The target was an HMA domain-containing protein from Hyphomicrobiales, possibly just one domain of it. Its site spanned several strands, a helical patch and a loop near the C-terminus.

Target sequence: MTTDKIEVTIRIDKKEARSLGEVVGDLKLKGLEQVQSHERFMIVNGTVNPDALDALRAVKGVASVRKDVAYKPQAN

Starting binder, a nanobody (VHH): EVQLVESGGGLVQPGGSLRLSCAASGSIFGINVMAWYRQAPGKGRELVAGIDKTGIKDYADSVKGRFTISRDNAKNTLYLQMNSLRPEDTAVYYCAFFRLLGRRQLMFRYWGQGTLVTVSS

Every verdict on binding came from a computed assessment of a modelled complex, with nothing measured.

In trial 1, D52P+L100F+L106P weakened predicted binding relative to the starting design, which remained the current lead. The edits put prolines into CDR2 and CDR3 and an aromatic ring into CDR3. Neither design could be placed reliably on the target, so no contacts explained the loss.

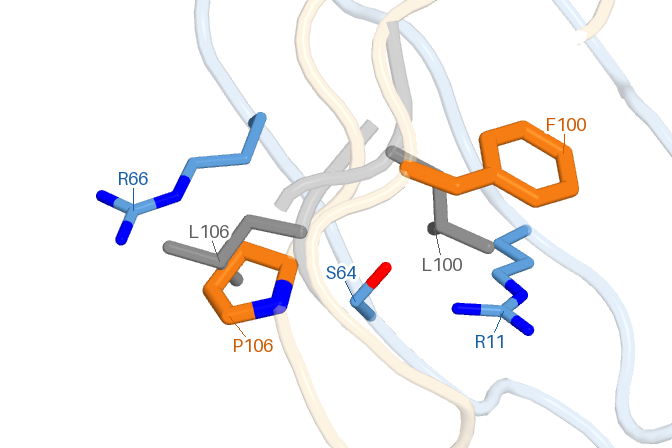
Binder edits L106P and L100F near target R11, S64 and R66, with old side chains in gray, new ones in orange and target residues in blue. The close-ups each come from a single predicted structure, whose polar contacts are dashed; the text counts only contacts that most of the models share.

Trial 2 made the edit F108T, and the predicted hold on the target became far tighter. The binder now settled into a credible pose, with T108 in CDR3 hydrogen-bonded to target R66. A small hydroxyl side chain probably suited that charged neighbor better than a bulky ring. This design became the current lead.

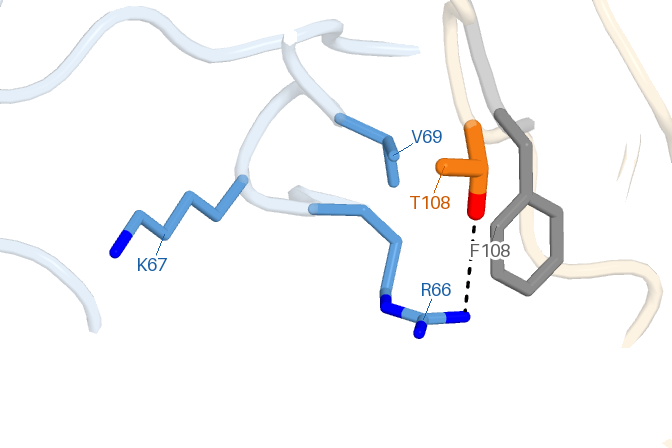
Binder edit F108T with target R66, K67 and V69.

Had R109H been adopted in trial 3, the target would have been held far more weakly, by prediction. R109 in CDR3 had formed a salt bridge with target D68, a hydrogen bond to target N45 and a backbone pairing with target V69. With histidine, shorter and mostly neutral, no reliable pose remained, and the edit was dropped.

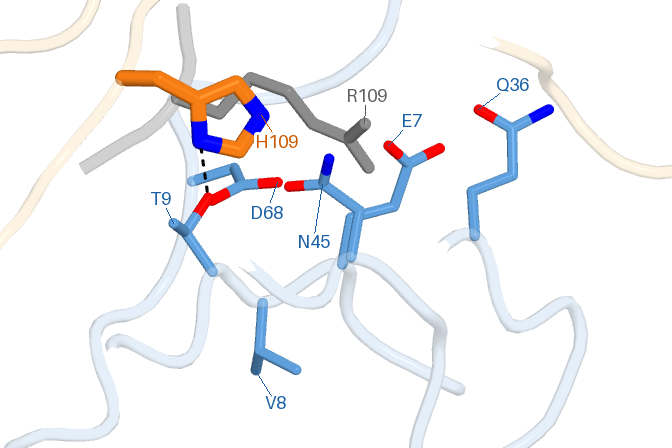
Binder edit R109H with target residues including T9, N45 and D68.

In trial 4, I56D seemed to leave predicted affinity intact. I56 in CDR2 had rested against target R40, whereas aspartate only grazed target R40 and F41. The new negative charge formed no salt bridge despite the nearby arginine, and I56 stayed.

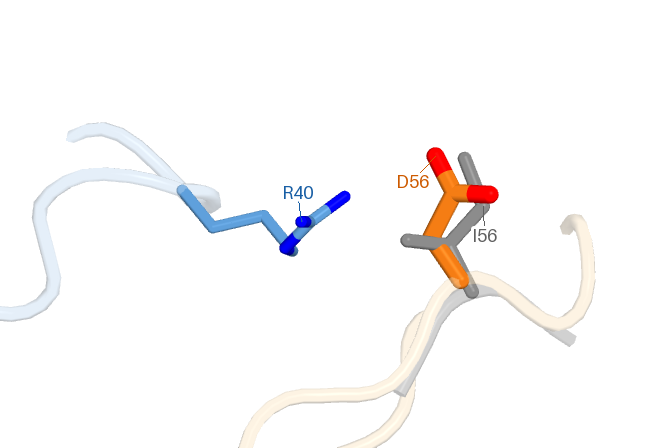
Binder edit I56D beside target R40.

In trial 5, R109D greatly weakened predicted binding and was discarded. The binder again had no dependable pose. A short acid replaced the arginine that had paired with target D68, which could have caused repulsion. Together with the histidine result, this suggested a need for arginine's reach and positive charge.

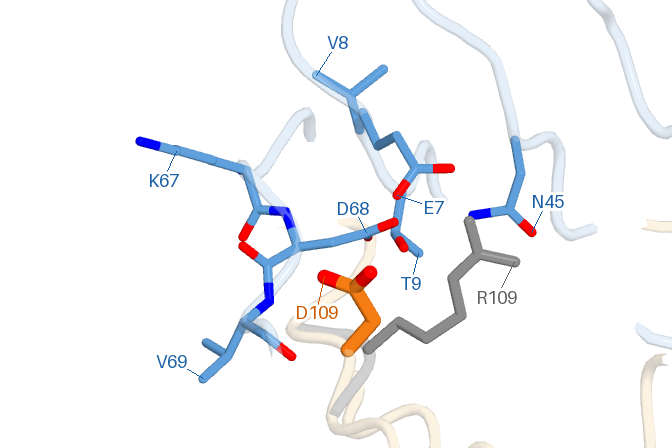
Binder edit R109D laid onto the earlier design's pose, near target N45, D68 and V69.

Trial 6 made the edit V33L, and the modelled hold became looser. V33 in CDR1 had nestled against target F41 and I43, but leucine kept only F41. The longer side chain apparently fitted this hydrophobic patch less well, and valine was retained.

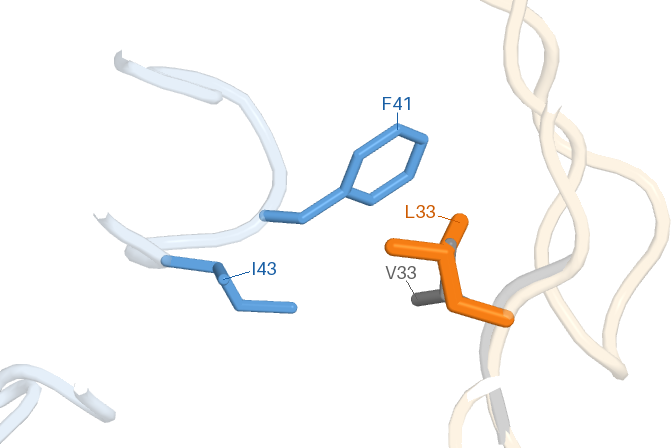
Binder edit V33L with target F41 and I43.

With Q105D, in trial 7, the target was predicted to be held more weakly. The backbone of this CDR3 residue switched its hydrogen bond from target R11 to target S64. That suggested the new side chain had shifted the loop unfavorably, and Q105 stayed.

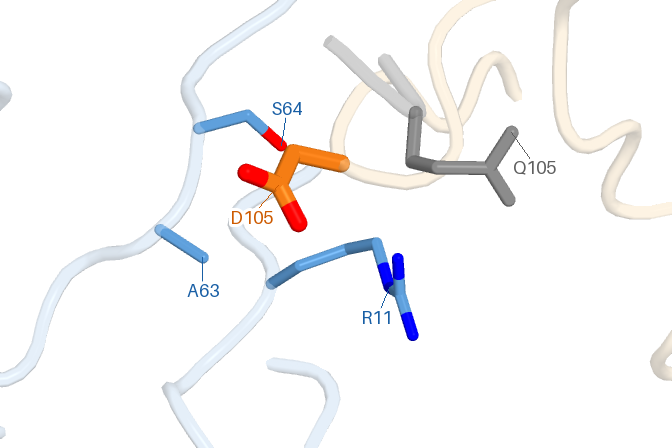
Binder edit Q105D with target R11, A63 and S64.

In trial 8, F98W diminished computed affinity. Tryptophan at this CDR3 position preserved the packing against target T9 and I43 and added a hydrogen bond to T9. However, binder R109 lost its hydrogen bond to target N45, and binder W111 lost contact with target A70. The larger ring may have displaced its neighbors, and it was not kept.

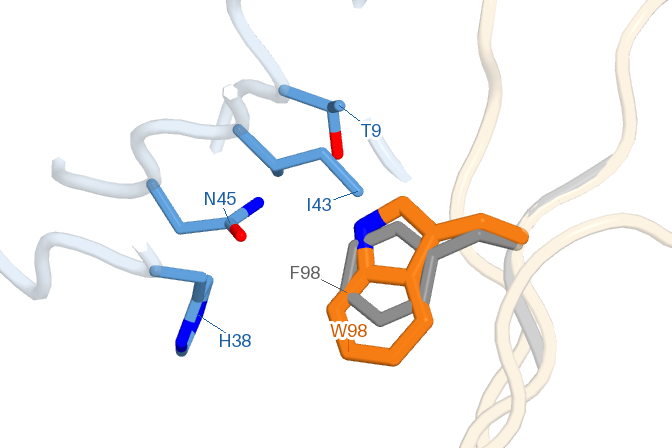
Binder edit F98W with target T9, H38, I43 and N45.

In trial 9, F98Q weakened predicted binding sharply and was rejected. Flexible, polar glutamine replaced the ring that had covered target T9 and I43, and the binder could no longer be placed with confidence. That packing probably helped anchor the whole interface.

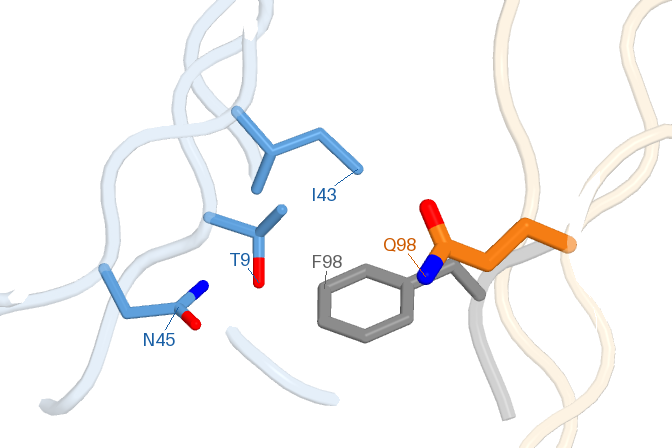
Binder edit F98Q with target T9, I43 and N45.

Trial 10 made the edit G50E, and the predicted hold became tighter. G50 in CDR2 had scarcely reached target F41. Glutamate lay against target H38 and F41 and hydrogen-bonded to H38, apparently filling unused space. Elsewhere, binder Y37 let go of target H38, and binder V33 of target I43. In exchange, binder Q3 gained a hydrogen bond to the target K72 backbone, the binder M107 backbone bonded to target S64, and binder W111 met target D68. This design became the current lead.

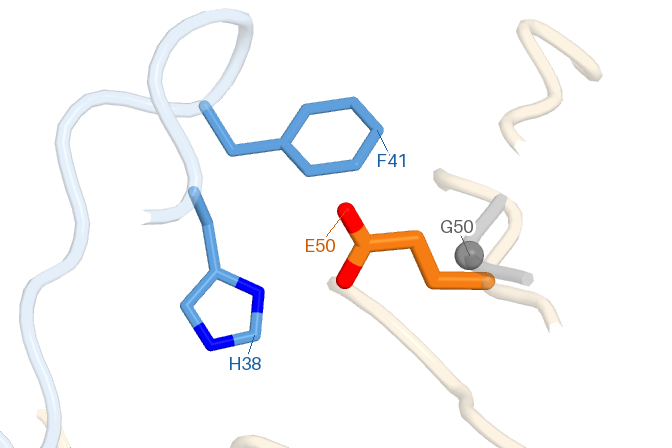
Binder edit G50E with target H38 and F41.

Had I56L been adopted in trial 11, the target would have been held about equally tightly in the model. Leucine leaned on target R40 as isoleucine had, and the loss of binder Q3's hydrogen bond to target K72 carried no evident cost. The current lead was unchanged.

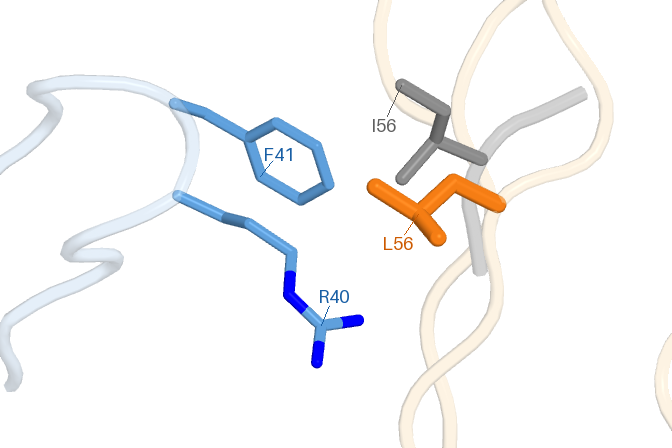
Binder edit I56L with target R40 and F41.

In trial 12, F98Y enhanced predicted affinity. Tyrosine kept a ring against target T9 and I43 and added a hydrogen bond to target N45. Unlike tryptophan, it cost no contacts elsewhere, probably because it supplied a polar group on a ring that already fitted. The edit joined the current lead.

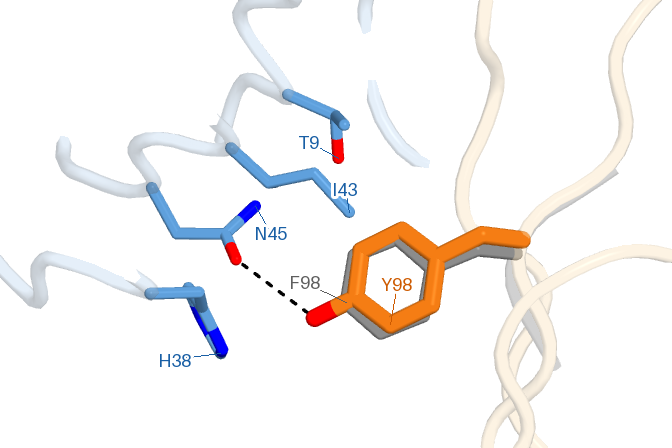
Binder edit F98Y with target T9, H38, I43 and N45.

In trial 13, V33H+E50G+L106V weakened modelled binding and was set aside. Binder H33 reached target I43 as well as F41, and binder V106 reached target S64 as well as R66. Glycine, however, gave up E50's contacts with target H38 and F41, although binder Y37 regained its bond to H38. Binder T108 traded its hydrogen bond to target R66 for packing. Given trial 10, losing E50 was a plausible cause, though not an isolated one.

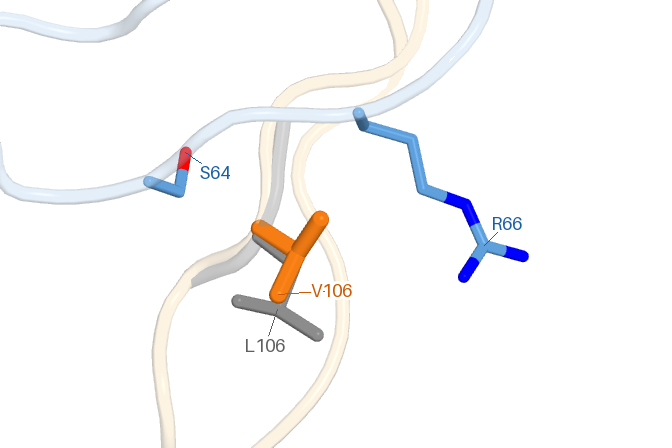
Binder edit L106V with target S64 and R66.

Trial 14 made the edit K57T, and the predicted hold was neither tighter nor looser. K57 in CDR2 had only brushed target R40, while threonine made a backbone hydrogen bond to it. The contacts did not explain why this brought no gain, and K57 stayed.

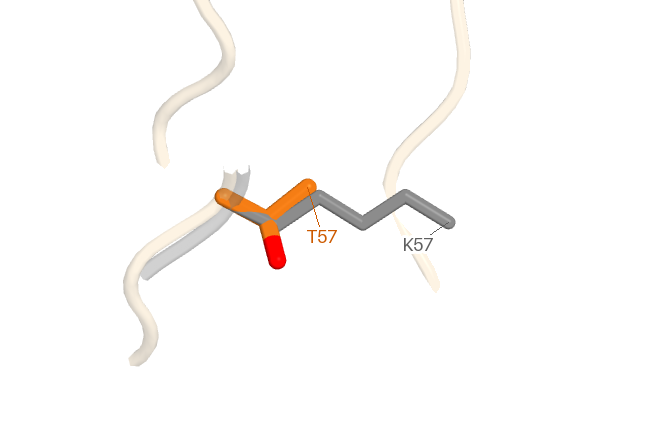
Binder edit K57T, with no target residue close enough to be drawn.

With K57Y+L106Q+Y110V, in trial 15, the target was expected to be held far more weakly. Binder Y57 remained at the fringe of target R40, and binder V110 still touched target V69. Binder Q106 added contact with target S64 and a hydrogen bond to target R66, while binder T108 lost its own bond to R66. Binder Y98 gained a bond to target H38. These contacts did not account for so large a loss, though reduced hydrophobic bulk in CDR3 may have contributed. None of the edits was kept.

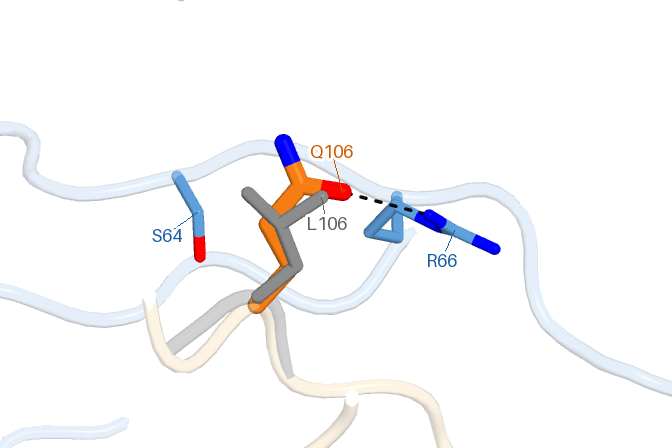
Binder edit L106Q with target S64 and R66.

In trial 16, D58E+R99L+L106V enhanced computed affinity. D58 in CDR2 had made no lasting contact, whereas glutamate, one methylene longer, formed a salt bridge with target R40 and packed against target R40 and F41. Binder position 99 had no steady contact before or after. Binder V106 again met target S64 and R66, and binder T108 again swapped its hydrogen bond for packing. The salt bridge was a plausible contributor, but no edit could be credited alone. All three entered the current lead.

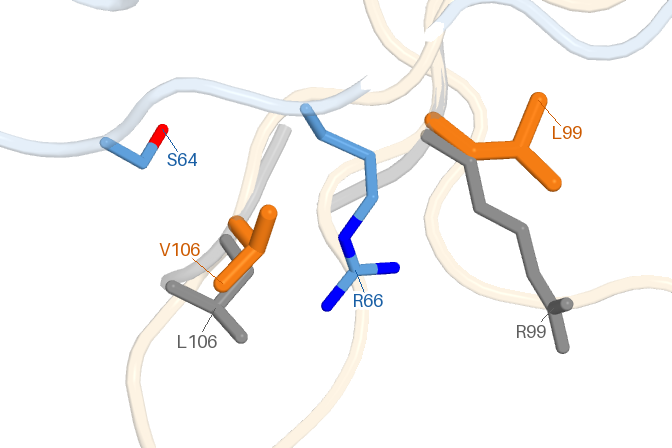
Binder edits L106V and R99L with target S64 and R66.

In trial 17, L100W greatly weakened predicted binding. L100 in CDR3 had hardly touched target R11, and tryptophan packed against it. Yet binder V33 lost target I43, and binder I56 and E58 both lost target F41. The bulky ring may have levered CDR1 and CDR2 away from that hydrophobic patch, and L100 was retained.

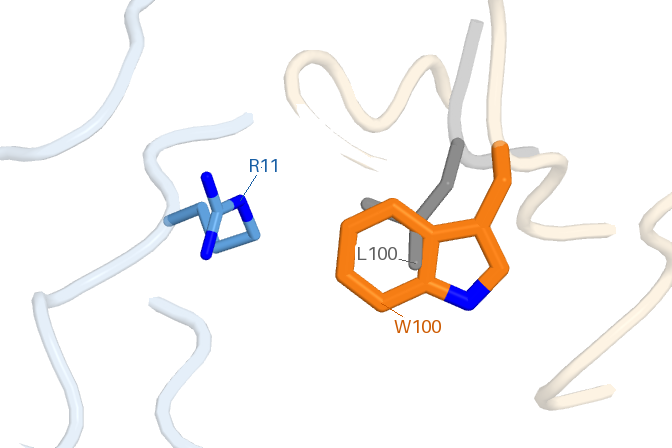
Binder edit L100W beside target R11.

Trial 18 made the edit Y98H, and the modelled hold became far looser. Histidine kept the hydrogen bond to target N45 and the contact with target I43, but no longer covered target T9. Binder L47, E50 and I56 also lost packing against target Q36, H38 and F41, respectively, though binder Y37 gained a bond to Q36. The polar contact apparently could not make up for a smaller, less hydrophobic ring, and Y98 stayed.

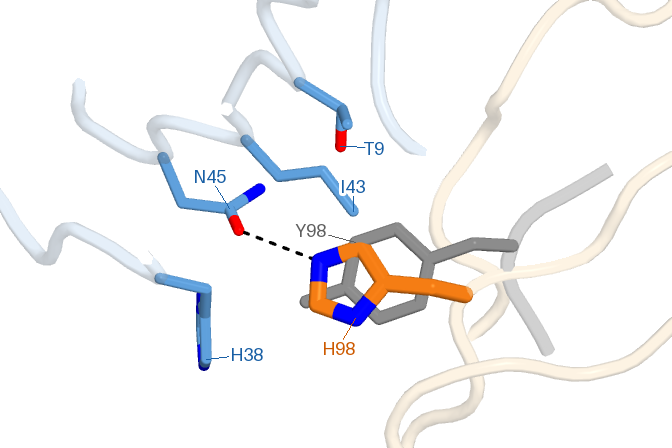
Binder edit Y98H with target T9, H38, I43 and N45.

The best design overall came from trial 16 and carried G50E+D58E+F98Y+R99L+L106V+F108T. It had a confidently modelled interface and was predicted to bind far better than the start.

Final sequence: EVQLVESGGGLVQPGGSLRLSCAASGSIFGINVMAWYRQAPGKGRELVAEIDKTGIKEYADSVKGRFTISRDNAKNTLYLQMNSLRPEDTAVYYCAFYLLLGRRQVMTRYWGQGTLVTVSS

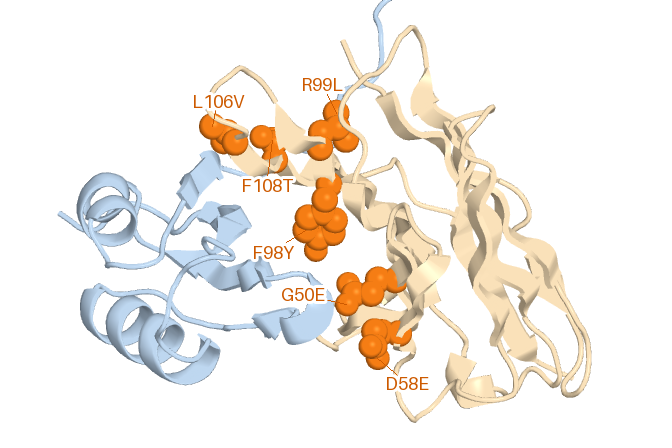
The whole final complex, with the target in pale blue, the binder in pale orange and side chains that differ from the start as orange spheres.

For this target, the predictions favored a binder anchored through CDR3. Binder position 98 needed a six-membered aromatic ring over target T9 and I43, preferably tyrosine, which also reached target N45. Position 109 needed arginine to engage target N45 and D68, and position 108 did far better with small, polar threonine than with phenylalanine beside target R66. Around these, binder M107 lay across target T9, R11 and I43, while the backbones of binder R109 and W111 paired with target V69.

At the neighboring patch, the predictions favored compact valine at binder position 33, against target F41 and I43, and glutamate at position 50, reaching target H38. Binder E58, facing target R40, was supported only in combination with L99 and V106. Binder positions 56 and 57 tolerated the single edits tried.

The predictions disfavored histidine or aspartate at binder position 109, aspartate at 105, leucine at 33, glutamine or histidine at 98, and tryptophan at 98 or 100, where a new local contact came with losses elsewhere in the interface.